The target is a prophage protein from Bacillota: MLKINGVAIATPKVYEVTISDLDGESNRNANGKLIRDRIAVKRKIRLEWPPLTQAEISKLLNAVSGVFFTCEFIDPQEGIIKRTMYVGDRTSPAYCFIDGEMKWSGLKMNFVEQ

The starting binder is a nanobody: QVQLQESGGGLVQPGGSLRLSCAASGLPLSNNNGGWFRQAPGKEREFVAMIRRSDGKTDYADSVKGRFTISRDNGKNTVYLQMDSLKPEDTAVYYCAALDPIGPSSRGEIYRLSWGQGTQVTVSS

Predicted starting complex, target first:
Amino acid sequence: MLKINGVAIATPKVYEVTISDLDGESNRNANGKLIRDRIAVKRKIRLEWPPLTQAEISKLLNAVSGVFFTCEFIDPQEGIIKRTMYVGDRTSPAYCFIDGEMKWSGLKMNFVEQ
Amino acid sequence: QVQLQESGGGLVQPGGSLRLSCAASGLPLSNNNGGWFRQAPGKEREFVAMIRRSDGKTDYADSVKGRFTISRDNGKNTVYLQMDSLKPEDTAVYYCAALDPIGPSSRGEIYRLSWGQGTQVTVSS
């Protein structure tokens, strides 16, 4: 469902895309007409995972370990697209005994477009 | 409230065909990207096909290109997946998906991925 630098990662339980305009200063020209400075349209992806095995979480964390990465994801405007992104925020997961085995629980991340 | 209902799954022999349907309520699929995902036992849910709302552009996973065709009928608010030349590797639960707008926020427009209940497709002799 998500690919990081071409590597498929574990399926999140929560997947939300936010599309935001990043506007600059608005001005009026000599005729009084409004001129808008649009800086960018940016995507953010909010992700939450179910409890992950050691193998699953290692693969995921290694894939996003760089400063930036190419993320292939599902965009509400464009469909399947690739963008350069970075991890904005993440939670520290906890190593817990769940359903008879040790897993990493509570991992959440935000991917932010460069 | 958004509801997605899949139908058309079943048992089919290798080389056979099936057509899956996804009827939506509470969400006009003409204004949303519609798609199909699948999950085989013990594997991660994987992308199969998507049709883009704005212009009907289609995207497919490499494993299904040339065999599967996604389409939509806006009058019926339904997305279809025509599956031809089926292989045992196509055996999975197939899920319809849409990006559900969950309302504007102070940080922009937010879309959450919503799933249907799934329909089983089994390809075996």

The site centres on the target's strand Y15–S20 and a largely nonpolar patch around its M1, I74, P76 and I80. The binder's CDR3 loop pairs with the strand through backbone hydrogen bonds, while loop and framework side chains cover the patch.

Numbering is sequential, not an antibody scheme, and residues are the binder's unless marked as the target's. Every structure and outcome here is computed, not measured in a lab.

## Candidate 1

If you try N32S/I110T, what outcome do you anticipate? A predicted improvement. In CDR3, I110 rests against target E16 and T18, whereas T110 hydrogen-bonds to target T18, plausibly suiting this polar surface better. Position 32 in CDR1 makes no steady contact either way. Both substitutions enter the current lead.

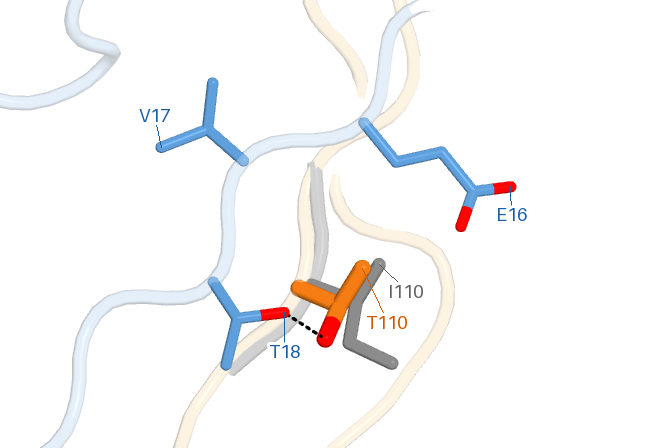
I110T is shown by target E16, V17 and T18, with the old side chain gray, the new orange and the target blue. In every panel, a dashed line is a polar contact in that particular model; some don't hold up in repeat predictions, and the text doesn't count them.

## Candidate 2

Is binding gained or reduced with R52D/L99M/L113M? Reduced, in the prediction. In CDR2, the shorter D52 loses arginine's hydrogen bond to the target's Q77 backbone. Both CDR3 methionines still touch target Y15, so the lost bond may matter, though it is not isolated.

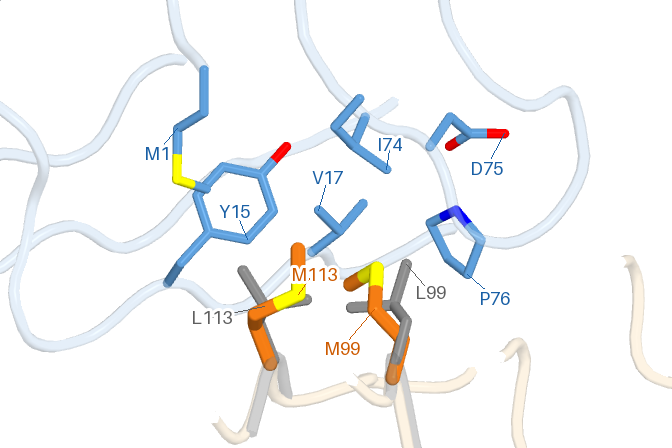
L99M/L113M is shown with target M1, Y15, I74 and P76.

## Candidate 3

Is N33L/P101L/G108S a downgrade from the current lead? No, a predicted upgrade. In CDR1, L33 gives up a hydrogen bond but stays against target P76, whose ring suits a nonpolar neighbour. In CDR3, S108 meets target S20, which glycine only grazed, and position 101 has no steady contact. All three carry forward.

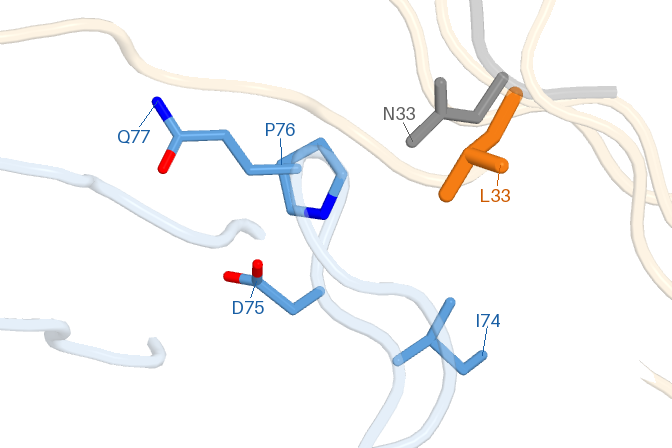
N33L is shown beside target I74 through Q77.

## Candidate 4

Suppose you swap in L33I/R112Y: is that an upgrade? No, a large predicted downgrade, with no reliable placement on the target. Tyrosine cannot reproduce R112's salt bridge to target E16, and isoleucine may fit target P76 differently.

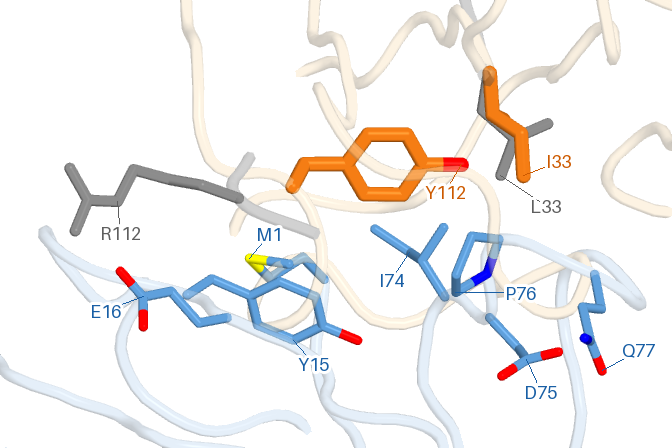
L33I/R112Y is overlaid on the earlier pose, near target E16 and P76.

## Candidate 5

Would you expect L33S/L99G/S108D to help engagement? No, it is predicted to hinder it severely, leaving the complex uncertain. Glycine removes the side chain lying against target Y15, I74 and P76, a likely cost, though the partners of target P76 and S20 at positions 33 and 108 change too.

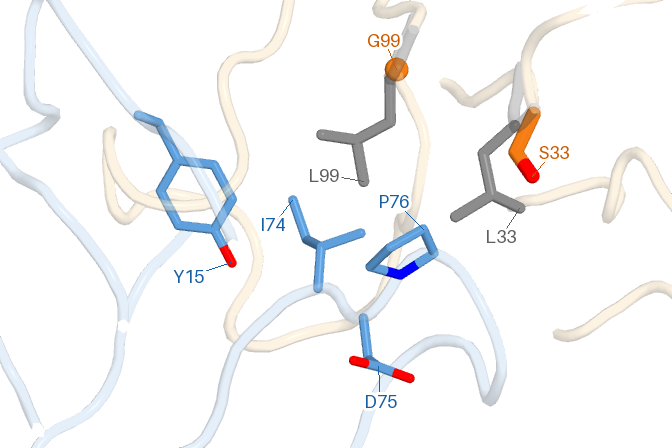
L33S and L99G are overlaid on the earlier pose, near target Y15, I74 and P76.

## Candidate 6

Does T110E/Y111P/R112M hurt binding? Yes, predicted binding suffers badly, and no dependable pose emerges. Proline lacks the backbone NH used in strand pairing, here with target V17. Methionine cannot form the salt bridge to target E16, which E110 might also repel.

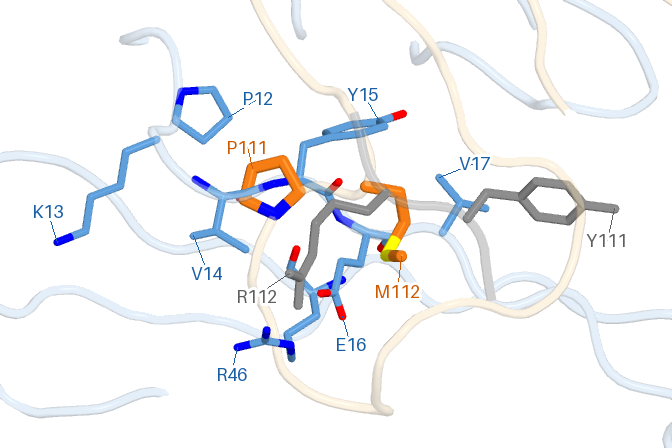
Y111P and R112M are overlaid on the earlier pose, near target E16 and V17.

## Candidate 7

What do you anticipate from S108T/E109L/Y111N? A predicted decline. Backbone bonds to target I19 and V17 persist, N111 still touches target P76, and T108 adds target T18. These contacts do not explain the drop.

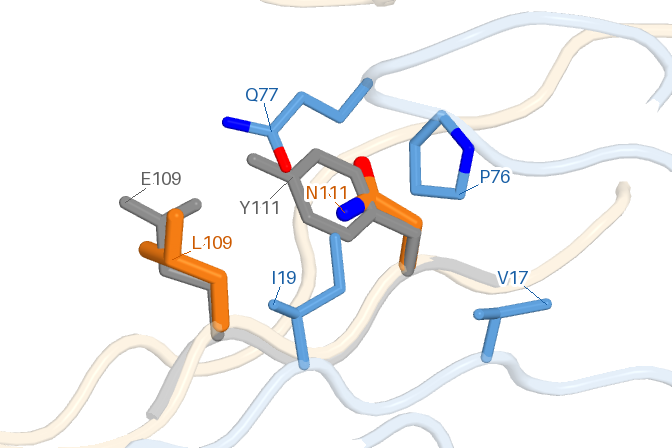
E109L and Y111N are shown with target V17, I19 and P76.

## Candidate 8

Is binding gained or reduced with D59N/E109D/L113P? Greatly reduced, as modelled. P113 loses the backbone bond to target Y15 and contact with target M1, suggesting disrupted strand pairing. D109 keeps its backbone bond to target I19, and N59 in CDR2 settles against target I80.

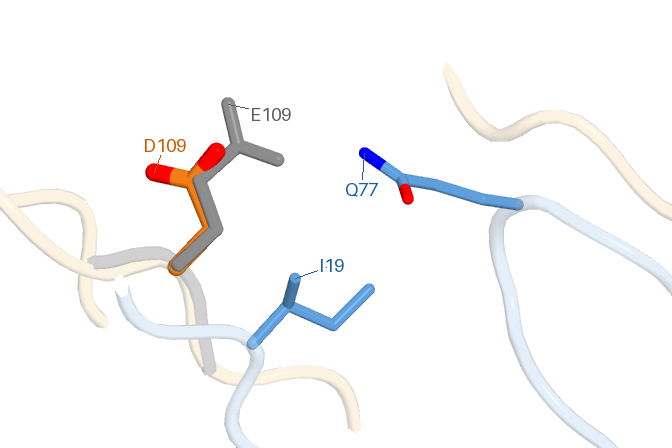
E109D is shown with target I19 and Q77.

## Candidate 9

Should L99Y/Y111E/L113N count as a downgrade? Yes, a large predicted one, without a trustworthy pose. Side chains covering target P76, M1 and Y15 turn charged or polar while position 99 grows bulkier, probably spoiling the nonpolar fit.

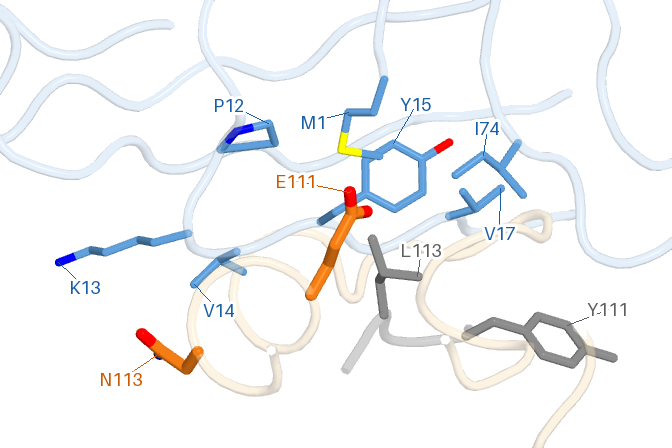
Y111E and L113N are overlaid on the earlier pose, near target M1, Y15 and V17.

## Candidate 10

Would swapping in N31D/L33S/Y111W be an upgrade? No, the prediction is a wash. W111 preserves tyrosine's backbone bond to target V17 and its contact with target P76, suggesting another aromatic can serve. S33 trades packing for a hydrogen bond to that proline's backbone, and position 31 stays unengaged.

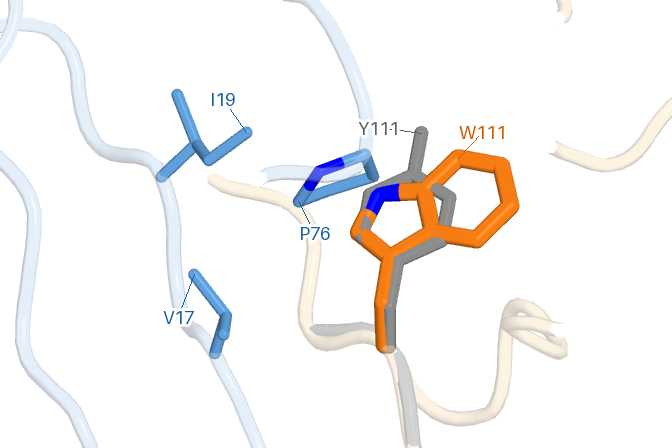
Y111W is shown with target V17, I19 and P76.

## Candidate 11

Would you expect L33F/I102T to help? No, it is predicted to hinder engagement. F33 loses leucine's contact with target P76, and T102 in CDR3 loses a glancing touch on target E16. Either could contribute.

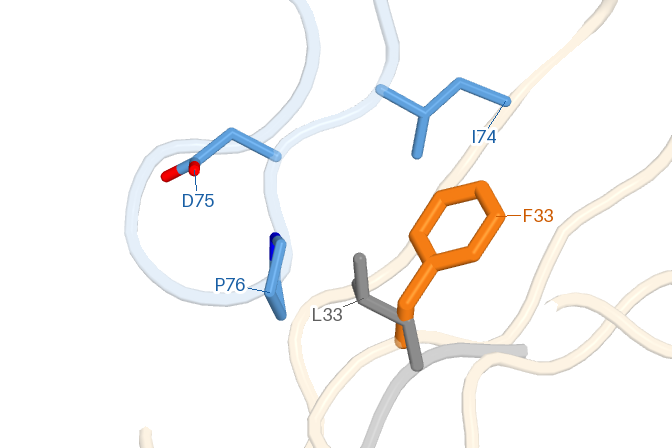
L33F is shown with target I74, D75 and P76.

## Candidate 12

Does L99E/Y111T/L113K hurt binding? Yes, predicted binding falls sharply, and the binder's placement is uncertain. Both leucines against target Y15 become charged, which is probably costly to bury, and the ring against target P76 disappears.

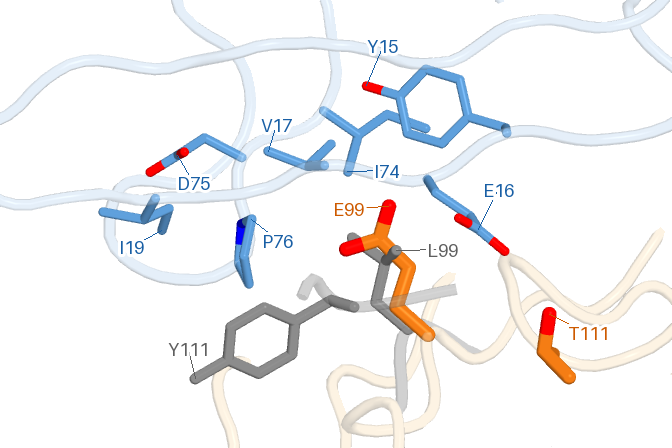
L99E and Y111T are overlaid on the earlier pose, near target Y15, V17 and P76.

## Candidate 13

If you try M50W/Y111K/R112S, what follows? A steep predicted decline, with no reliable complex. Tryptophan may crowd target I74, G79 and I80, where CDR2's M50 sits. The ring against target P76 and the charge pairing with target E16 also go.

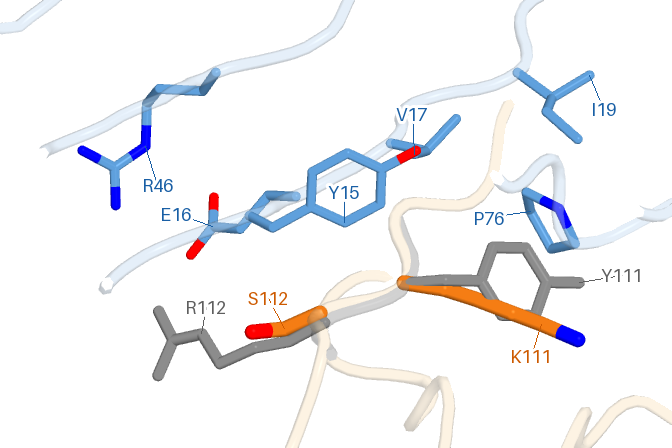
Y111K and R112S are shown with target E16, V17 and P76.

## Candidate 14

Is binding gained or reduced with R112S/L113G? Predicted binding is reduced. S112 loses the salt bridge to target E16. G113 keeps its backbone bond but no longer covers target M1 and Y15. Framework W115 gains contacts with target P12, K13 and Y15, perhaps compensating in part.

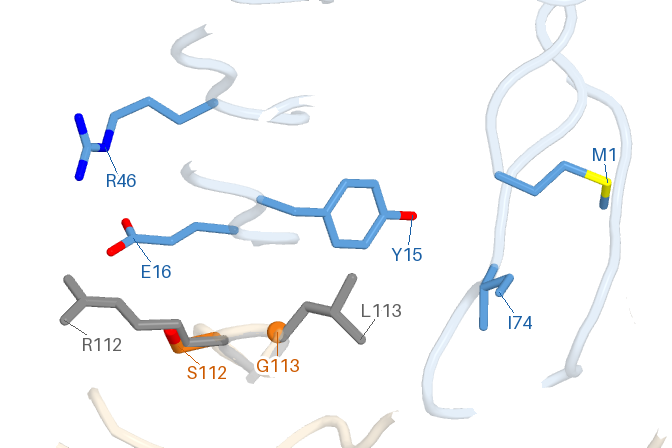
R112S/L113G is shown with target M1, Y15 and E16.

## Candidate 15

Is L33F/L113T a downgrade from the current lead? Yes, as computed. T113 keeps the backbone bond but loses leucine's packing against target M1 and Y15, and framework F37 leaves target M1 and I74. F33 touches target P76 and G79 this time, so position 113 seems the likelier cause.

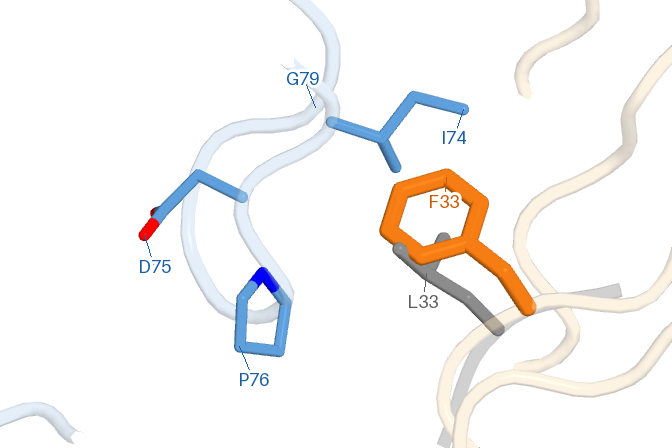
L33F is shown with target I74, P76 and G79.

## Candidate 16

Suppose you swap in R52K/R107L: is that an upgrade? No, predicted binding hardly moves. K52 loses the hydrogen bond to target Q77. In CDR3, L107 loses a salt bridge to target D23 but keeps its backbone bond to target D21. Removing a like charge near target R36 may offset the losses.

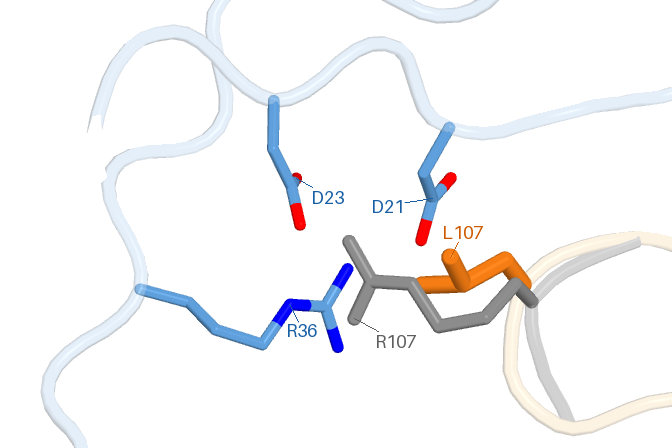
R107L is shown with target D21, D23 and R36.

## Candidate 17

Would you expect L29S/G34T/P104S to help engagement? Yes, it is predicted to help. None of these CDR1 and CDR3 positions steadily touches the target before or after, so contacts do not explain the gain. All three join the current lead.

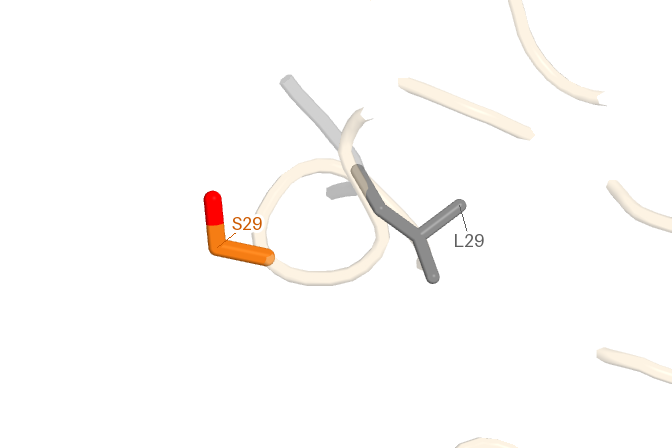
L29S is shown with the old binder laid onto the new pose and no target residue nearby.

## Candidate 18

Does K57R/T58L hurt binding? No, predicted binding is essentially unchanged. In CDR2, position 57 goes from no steady contact to brushing target E78, and position 58 remains unengaged. The current lead stays.

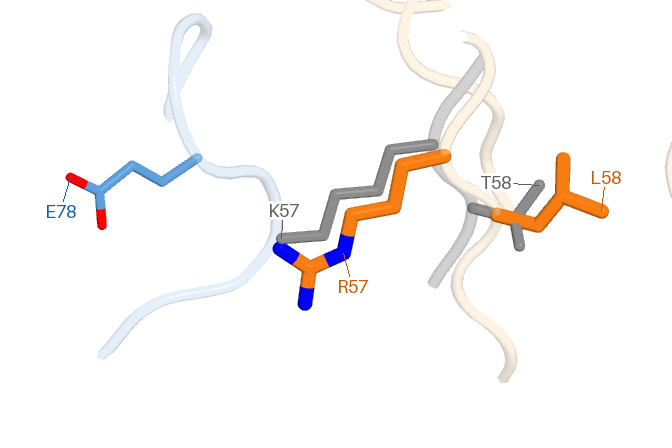
K57R/T58L is shown with target E78.

## Candidate 19

What do you anticipate from K57R/G103S? Essentially no predicted change. R57 gains a hydrogen bond to the target's E78 backbone, while R107 loses its salt bridge to target D23, possibly an even trade. Position 103 in CDR3 stays unengaged, and neither substitution is kept.

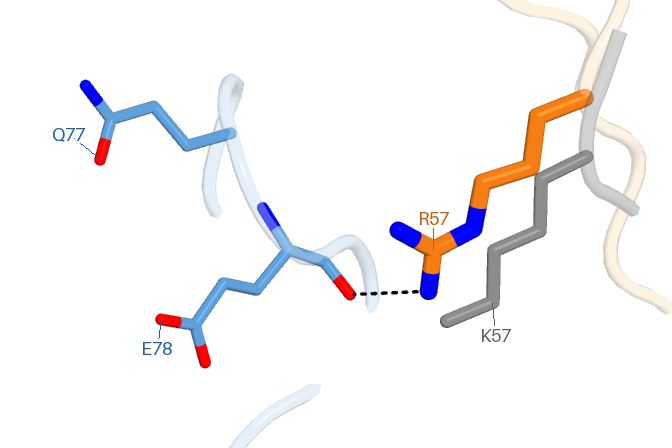
K57R is shown with target Q77 and E78.

## The resulting design

Candidate 17 is the overall best, with predicted binding far better than the start's. It combines L29S/N32S/N33L/G34T/P101L/P104S/G108S/I110T.

Its sequence is: QVQLQESGGGLVQPGGSLRLSCAASGLPSSNSLTGWFRQAPGKEREFVAMIRRSDGKTDYADSVKGRFTISRDNGKNTVYLQMDSLKPEDTAVYYCAALDLIGSSSRSETYRLSWGQGTQVTVSS

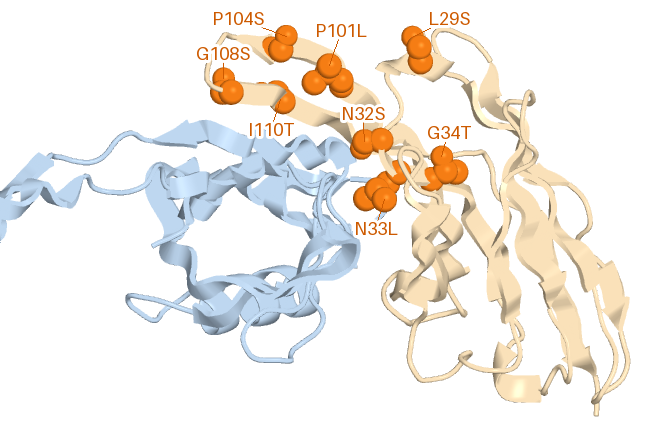
The final complex shows the target in pale blue, the binder in pale orange and changed side chains as orange spheres.

The predictions favor a CDR3 whose backbone at 107, 109, 111 and 113 pairs with target D21, I19, V17 and Y15. Along the strand's polar side, they favor small hydroxyl residues at 108 and 110, facing target S20 and T18, and arginine at 112, facing target E16. Against target Y15, I74 and P76, they favor leucines at 99 and 113 and an aromatic at 111. L33, F37, F47, M50 and W115 extend the nonpolar cover, though serine at 33 can be tolerated.

Because substitutions come in groups, these preferences are inferences. The predictions count against proline at 111 or 113, against charged, small or polar replacements for L99, Y111 and L113, and against giving up the positive charge at 112.